Side-chain variants of a nanobody against a ClbS/DfsB family four-helix bundle protein

A protein surface that mixes charged and nonpolar groups poses a difficult chemical problem, because a binder must cover the nonpolar parts without stripping water from charges it cannot pair. The target here, a bacterial ClbS/DfsB family four-helix bundle protein, presented such a surface, with acidic, basic and hydrophobic side chains interspersed along its helices. All structures and binding outcomes below were predicted, and none rests on a measured affinity.

Target sequence: MTLQEIIADIHALNEDLEAYERKYGVLSETFYESYTSGEEPEDDTWMPDWADWAGAYKILFRRREQYPRAIQALRE

Starting nanobody sequence: EVQLVESGGGLVQPGGSLRLSCAASGFTFDYIAMSWVRQAPGKGLEWVATINQEGDLIDYVDSVKGRFTISRDNAKKSLYLQMNSLRAEDTAVYYCAKASGLDDDDKYRGQGTLVTVSS

This is the structural model for those sequences.
């Protein structure tokens, strides 16, 4: 991926995460800790929003790991 | 502009199969979970299935588990629903949607494709 593509993805994913944070009243890292621990108190199935939120959060982490490597490549 | 276009609906006998398709454009399809929802005649919207961005988290409403399979092709910006062992109660207009497909703030459902299951 190019540096420009990584930055564009980070921005797009953050917009989606912020919408969920406003809707559910917690930050994404709090949600994700609960989600990965299997905590779904009143819902025995995956909620569509929670699947989307968790999936977006995973991709954001991957892009943020890629960003430092892309910056390093520019300096070389 | 965001567009979702469903296709593949039709008339089918009980026990038959259909494959629904949804072509997406105007948004970053790869970074959004996608859903199928349906509306039977005279009923409200019912969530059917959801698939996350990379396809590793999938869930279905209990009434279709084991009969329906949701899938996506991110390279083609497409969502699919393979429907097997169809029953009369599966008769509905099927909609492709971003995220849950049930949120009123989610304006991204298509116009739908009609599935009729009848003898």
């Amino acid at each position: 991926m190019t540096l420009q593509e990584i930055i564009a993805d980070i921005h797009a994913l953050n917009e989606d995460l912020e919408a969920y944070e406003r809707k559910y009243g917690v930050l994404s890292e709090t949600f994700y800790e609960s989600y990965t621990s299997g905590e779904e108190p009143e819902d025995d199935t995956w909620m569509p929003d929670w699947a989307d939120w968790a999936g977006a959060y995973k991709i954001l982490f991957r892009r943020r790991e890629q960003y430092p490597r892309a910056i390093q490549a520019l300096r070389e | 502009e965001v567009q979702l276009v469903e296709s593949g609906g039709g008339l089918v006998q009980p026990g038959g199969s259909l494959r629904l398709s949804c072509a997406a454009s105007g948004f970053t399809f790869d970074y959004i979970a996608m859903s199928w929802v349906r509306q039977a005649p005279g009923k409200g919207l019912e969530w059917v299935a959801t698939i996350n961005q990379e396809g590793d988290l999938i869930d279905y409403v209990d009434s279709v588990k084991g009969r329906f399979t949701i899938s996506r092709d991110n390279a083609k910006k497409s969502l699919y629903l393979q429907m097997n062992s169809l029953r009369a109660e599966d008769t509905a207009v099927y909609y492709c949607a971003k995220a849950s497909g049930l949120d009123d703030d989610d304006k991204y459902r298509g116009q739908g494709t009609l599935v009729t299951v009848s003898s």

Residues are numbered sequentially along each chain, not by an antibody scheme. In the starting model, the binder's CDR1 loop met target D9, L13, I59 and R63 through Y31, and target D52 through A33. In CDR2, binder Q53 also hydrogen-bonded to target D52, while binder E54 and D56 formed salt bridges with target R62 and K58, respectively. A script chose each swap and applied it to the baseline, the best design up to that point.

The swap N52→W in the binder's CDR2 ranked far lower than the starting design, which remained the baseline. The asparagine had rested against target A51, whereas the tryptophan variant could not be placed on the target with confidence. An indole may be too large for a position so near the helix.

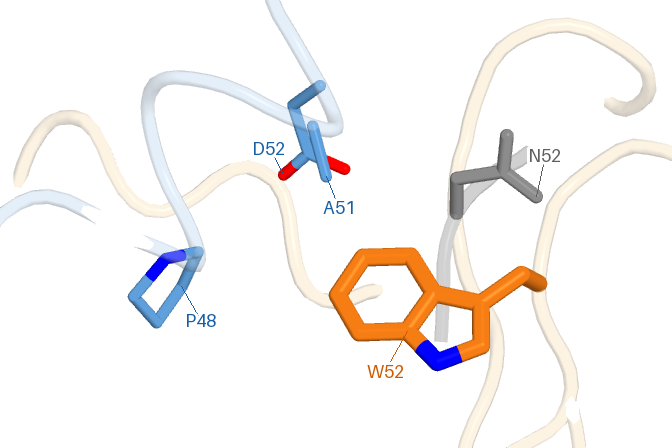
Binder N52→W near target P48, A51 and D52, with the old side chain in gray, the new one in orange and target residues in blue. Throughout, dashed lines are the polar contacts of just the one model drawn; the text follows the consensus of the predictions, so the two can differ.

With I32→H in CDR1, predicted binding was stronger, and this variant became the baseline. Both side chains only grazed target D16 and D52, so the contacts did not explain the gain. A polar imidazole plausibly suits the neighborhood of these carboxylates better than a hydrocarbon does.

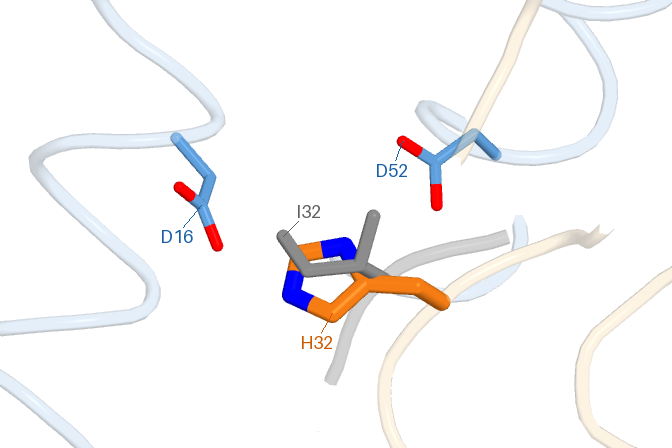
Binder I32→H beside target D16 and D52.

In CDR3, A99→R was predicted to destabilize the complex and was not kept. The alanine had made marginal contact with target Y20, P48 and D52. Arginine formed a salt bridge with target D49, hydrogen-bonded to the backbone of target T45 and lay against target P48 and D52. Elsewhere, binder S100 gained a hydrogen bond to target D16, but binder D103 lost its salt bridge with target K23. That loss, together with the cost of confining a long charged side chain, may have outweighed the new interactions.

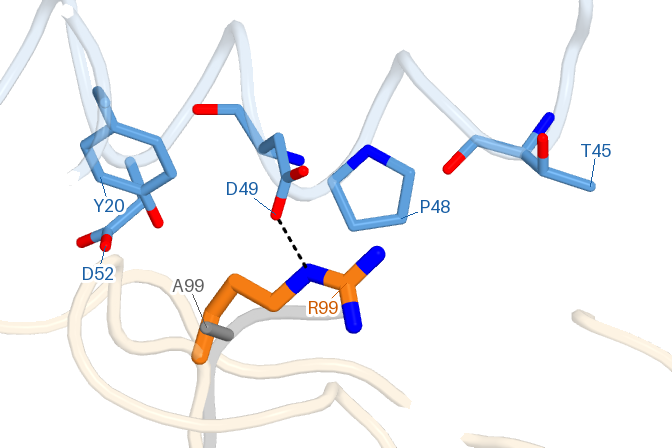
Binder A99→R among target Y20, T45, P48, D49 and D52.

The CDR1 variant Y31→D ranked about level with the baseline, and tyrosine was retained. Tyrosine had hydrogen-bonded to target D9 and R63 and leaned on target I59. Aspartate instead touched target L13 and brought its negative charge close to that of target D9, while binder L57 lost contact with target Y35. The contacts alone would have suggested a penalty, so the tyrosine's hydrogen bonds may have been worth little overall.

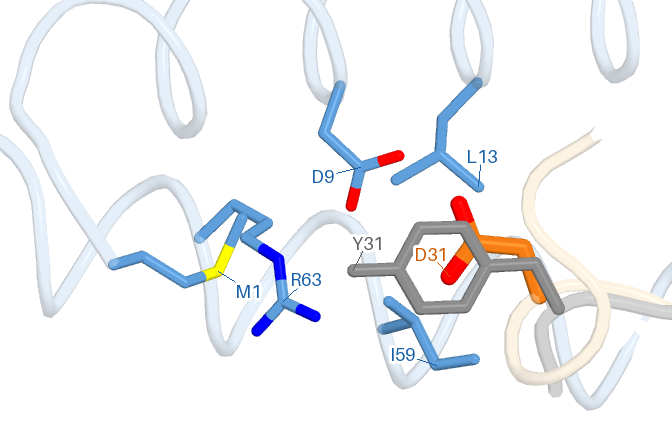
Binder Y31→D with target D9, L13, I59 and R63.

Predicted binding was much weaker after D56→N in CDR2, and the swap was dropped. In this baseline the aspartate only skimmed target K58, although the two had formed a salt bridge in the starting model. The variant gave no reliable binding geometry. Because asparagine is nearly the same size as aspartate, loss of the negative charge is the likelier cause.

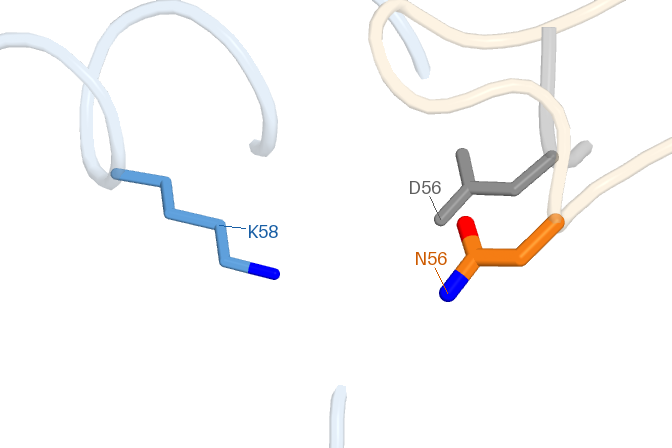
Binder D56→N next to target K58.

The CDR2 swap Q53→H ranked far lower, leaving the baseline unchanged. Glutamine had hydrogen-bonded to both the backbone and the side chain of target D52 while lying across target G55 and I59. With histidine, the binder's position on the target was uncertain. A rigid ring probably cannot reproduce the reach and bonding geometry of a flexible amide.

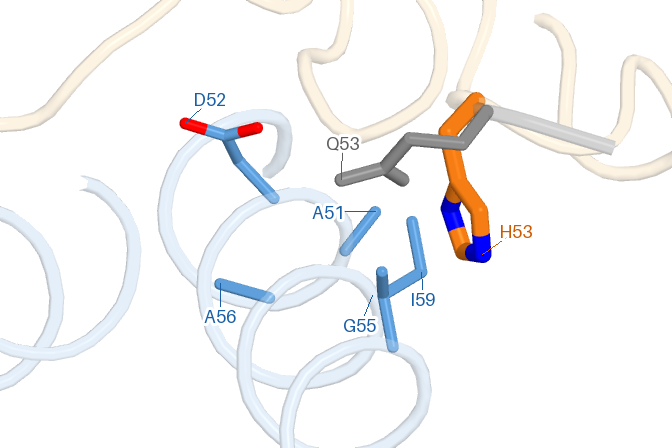
Binder Q53→H with target A51, D52, G55, A56 and I59.

In CDR3, L102→N was predicted to stabilize the complex and joined H32 in the baseline. Neither residue engaged the target much: leucine brushed target T45, and asparagine brushed target A19. The larger differences lay elsewhere. Binder H32 gained a hydrogen bond to target D52, binder A99 settled against that same residue, and the binder's framework W47 met target D44, while binder T50 drew away from target P48. The benefit may therefore have come indirectly, from a change in how the binder was seated.

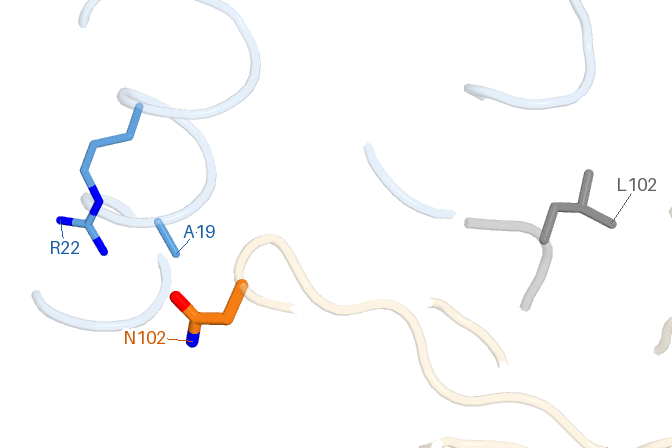
Binder L102→N near target A19 and R22, with the old binder laid onto the new pose.

The neighboring swap G101→Q weakened predicted binding and was set aside. Glycine had lain at the fringe of target A19, Y20 and K23. Glutamine made fuller contact with target A19 and Y20 and hydrogen-bonded to target D16. However, the hydrogen bonds from binder H32 to target D52 and from the backbone of binder S100 to target Y20 disappeared, and binder D59 came near the like-charged target E40. Making room for a side chain here apparently disturbed the surrounding interface.

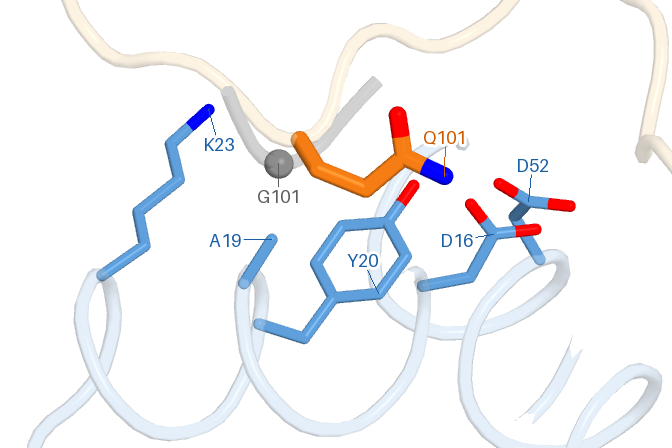
Binder G101→Q among target D16, A19, Y20, K23 and D52.

A variant carrying E54→S in CDR2 ranked lower, so glutamate stayed. In this baseline the glutamate formed salt bridges with target K58 and R62, whereas serine made no persistent contact. Serine presumably lacked both the length and the charge to engage this basic patch.

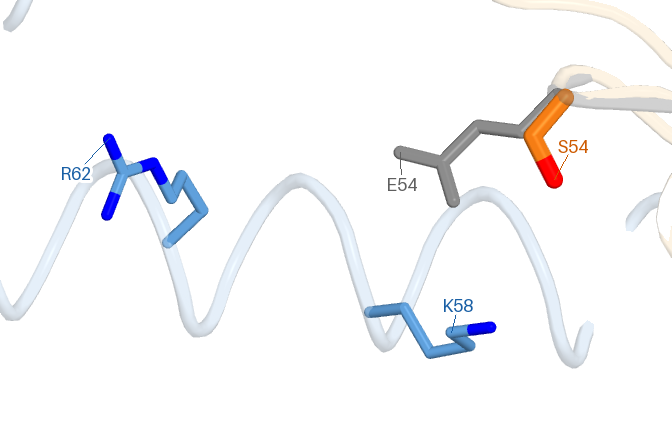
Binder E54→S beside target K58 and R62.

The swap Q53→I was predicted to destabilize the complex greatly and was not adopted. Glutamine's hydrogen bonds to target D52 and its contacts with target G55 and I59 gave way to a model with no dependable docking. Isoleucine offers nonpolar surface, but its side chain cannot form hydrogen bonds, and its branching may fit poorly against the helix.

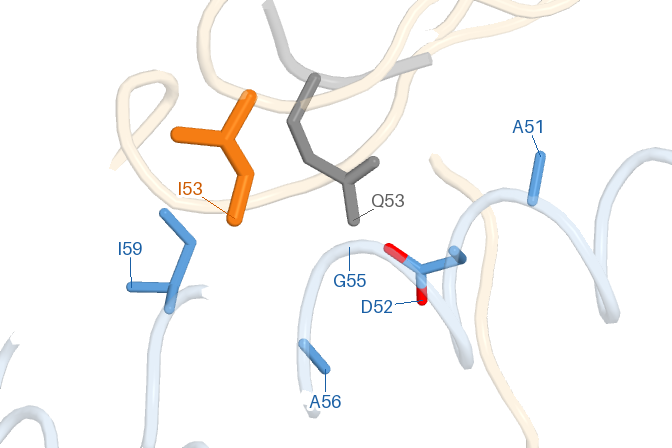
Binder Q53→I with target A51, D52, G55, A56 and I59.

With D56→L, the design ranked far below the baseline and was discarded. Here the aspartate had been salt-bridged to target K58, and the leucine variant had no well-defined placement. A polar and a nonpolar neutral replacement had thus fared alike, which supports a role for the carboxylate itself.

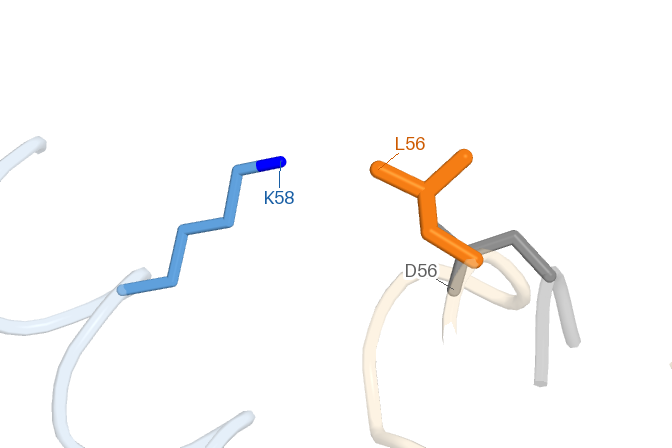
Binder D56→L next to target K58.

In CDR1, A33→H made predicted binding far weaker, and alanine was kept. It had sat against target A51 and D52, with its backbone hydrogen-bonded to the latter. No trustworthy complex emerged for histidine. Where the main chain approaches the target this closely, there is probably little room for a ring.

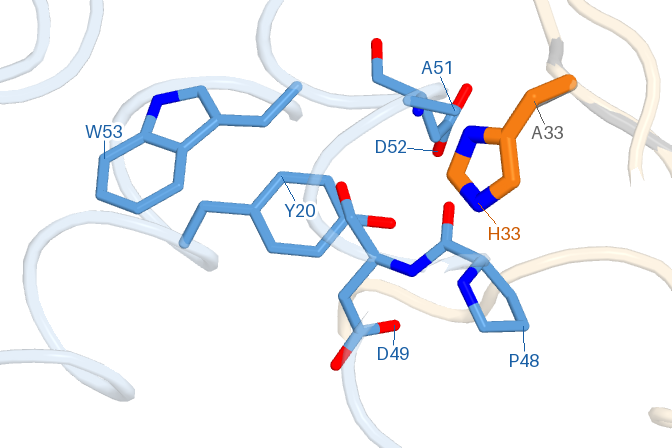
Binder A33→H near target Y20, P48, D49, A51, D52 and W53, with the variant laid onto the earlier design's pose.

The variant Q53→Y ranked far lower and was not carried forward. Its binding mode was unresolved, so nothing could be seen to replace glutamine's grip on target D52, G55 and I59. Histidine, isoleucine and tyrosine all gave this result, suggesting that the site favors a slender shape and an amide together.

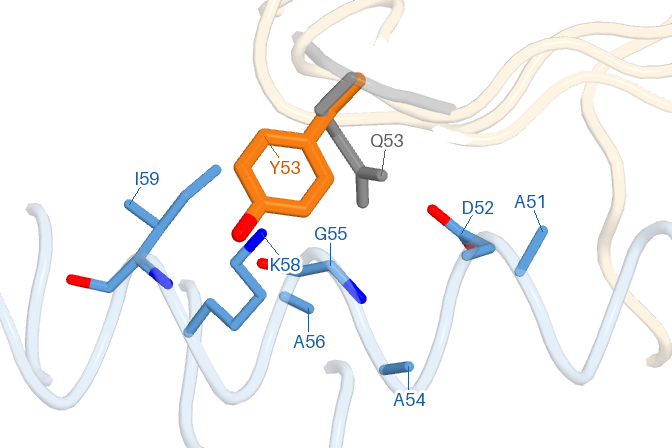
Binder Q53→Y near target D52, G55, K58 and I59, with the variant laid onto the earlier design's pose.

Predicted binding was weaker with T50→I in CDR2, and the baseline stood. Threonine had only lightly touched target P48 and A51, and isoleucine pressed against both. The added contact did not account for the decline, though crowding or the loss of the hydroxyl might.

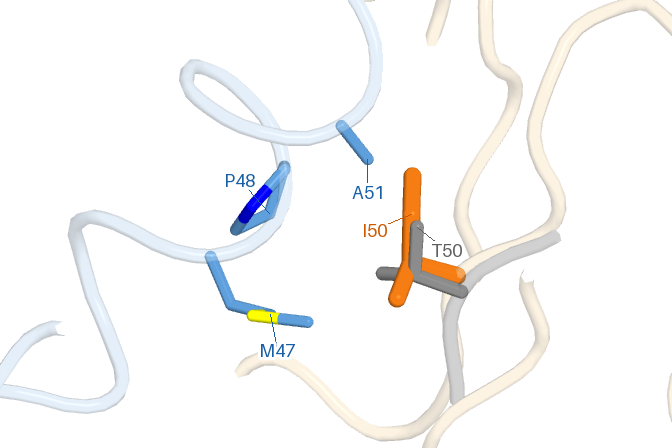
Binder T50→I beside target M47, P48 and A51.

The CDR1 swap S35→R was predicted to destabilize the complex severely, so serine remained. Serine had scarcely reached target P48. Arginine formed a salt bridge with target D49, and binder L57 gained contact with target A51. Against this, binder H32 lost its hydrogen bond to target D52, binder A33 and W47 parted from target A51 and D44, respectively, and binder D62 approached the like charge of target D44. As at binder position 99, an arginine seemed to reach target D49 at the expense of existing interactions.

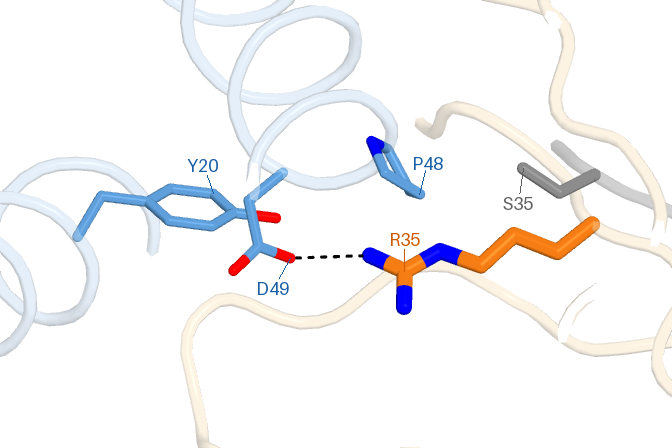
Binder S35→R with target Y20, P48 and D49.

The variant Y31→F ranked higher and became the baseline. Removing the hydroxyl ended the hydrogen bonds to target D9 and R63, but the ring stayed against target D9 and I59 and also met target L13. Elsewhere, binder H32 lost its hydrogen bond to target D52, binder E54 its salt bridge with target K58, and binder A99 its contact with target P48. A better nonpolar fit may have outweighed these losses, in keeping with the hint from Y31→D that the tyrosine's hydrogen bonds were dispensable.

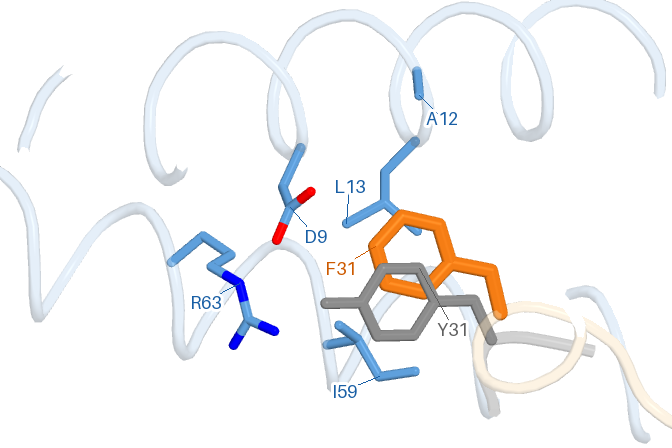
Binder Y31→F among target D9, A12, L13, I59 and R63.

At the same position, F31→R gave weaker predicted binding, and phenylalanine was retained. Arginine exchanged the ring's contacts with target D9 and I59 for contact with target A12 and a salt bridge with target D16, while still touching target L13. Binder S35 and A99 gained contact with target P48, but binder H32 lost a hydrogen bond to target D16 and binder L57 left target M47. The arginine may have competed with H32 for the same carboxylate while covering the nonpolar patch less well.

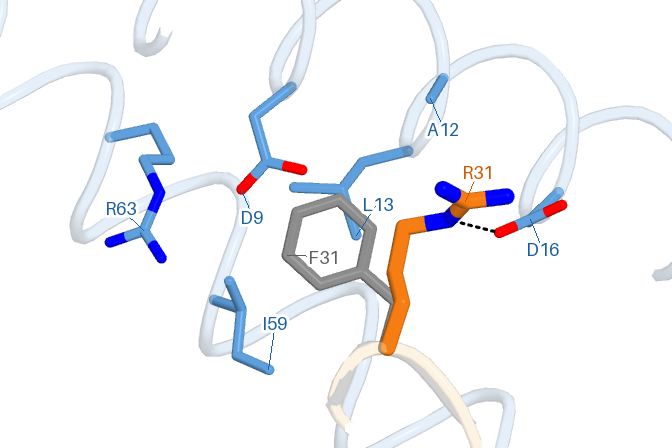
Binder F31→R among target D9, A12, L13, D16, I59 and R63.

The best design overall combined I32→H, L102→N and Y31→F. It ranked far higher than the starting design, and its interface was predicted with confidence.

Final nanobody sequence: EVQLVESGGGLVQPGGSLRLSCAASGFTFDFHAMSWVRQAPGKGLEWVATINQEGDLIDYVDSVKGRFTISRDNAKKSLYLQMNSLRAEDTAVYYCAKASGNDDDDKYRGQGTLVTVSS

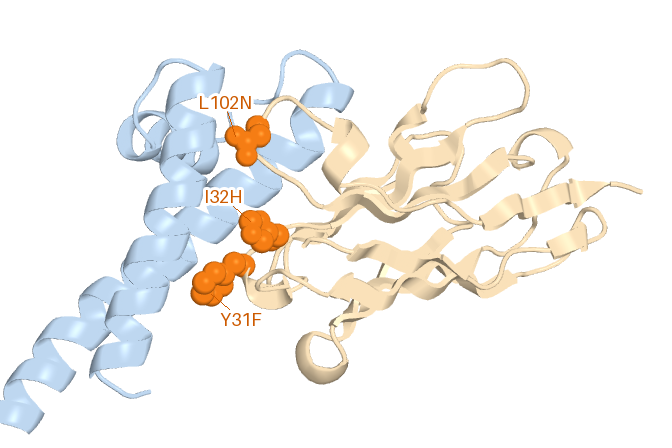
The whole final complex, with the target in pale blue, the binder in pale orange and the side chains that differ from the start as orange spheres.

Taken together, the predictions favored a binder centered on target D52, held by glutamine at binder position 53 and by the backbone of a small residue, alanine, at 33. They favored acidic side chains at binder positions 54 and 56, opposite target R62 and K58. Phenylalanine was preferred at binder position 31, over target L13 and I59, as were histidine at 32, beside target D16, and asparagine at the peripheral position 102. Binder W47, L57 and D59 covered the region around target M47, and the backbone of binder S100 bonded to target Y20, although these positions were not varied.

The predictions disfavored neutralizing binder E54 or D56, replacing binder Q53 with a ring or a branched hydrocarbon, and placing arginine at binder position 31. They also disfavored the bulkier residues tried at binder positions 33, 35, 50, 52, 99 and 101, even when these added a salt bridge or hydrogen bond. On this surface, the models rewarded compact side chains at those positions over extra contacts.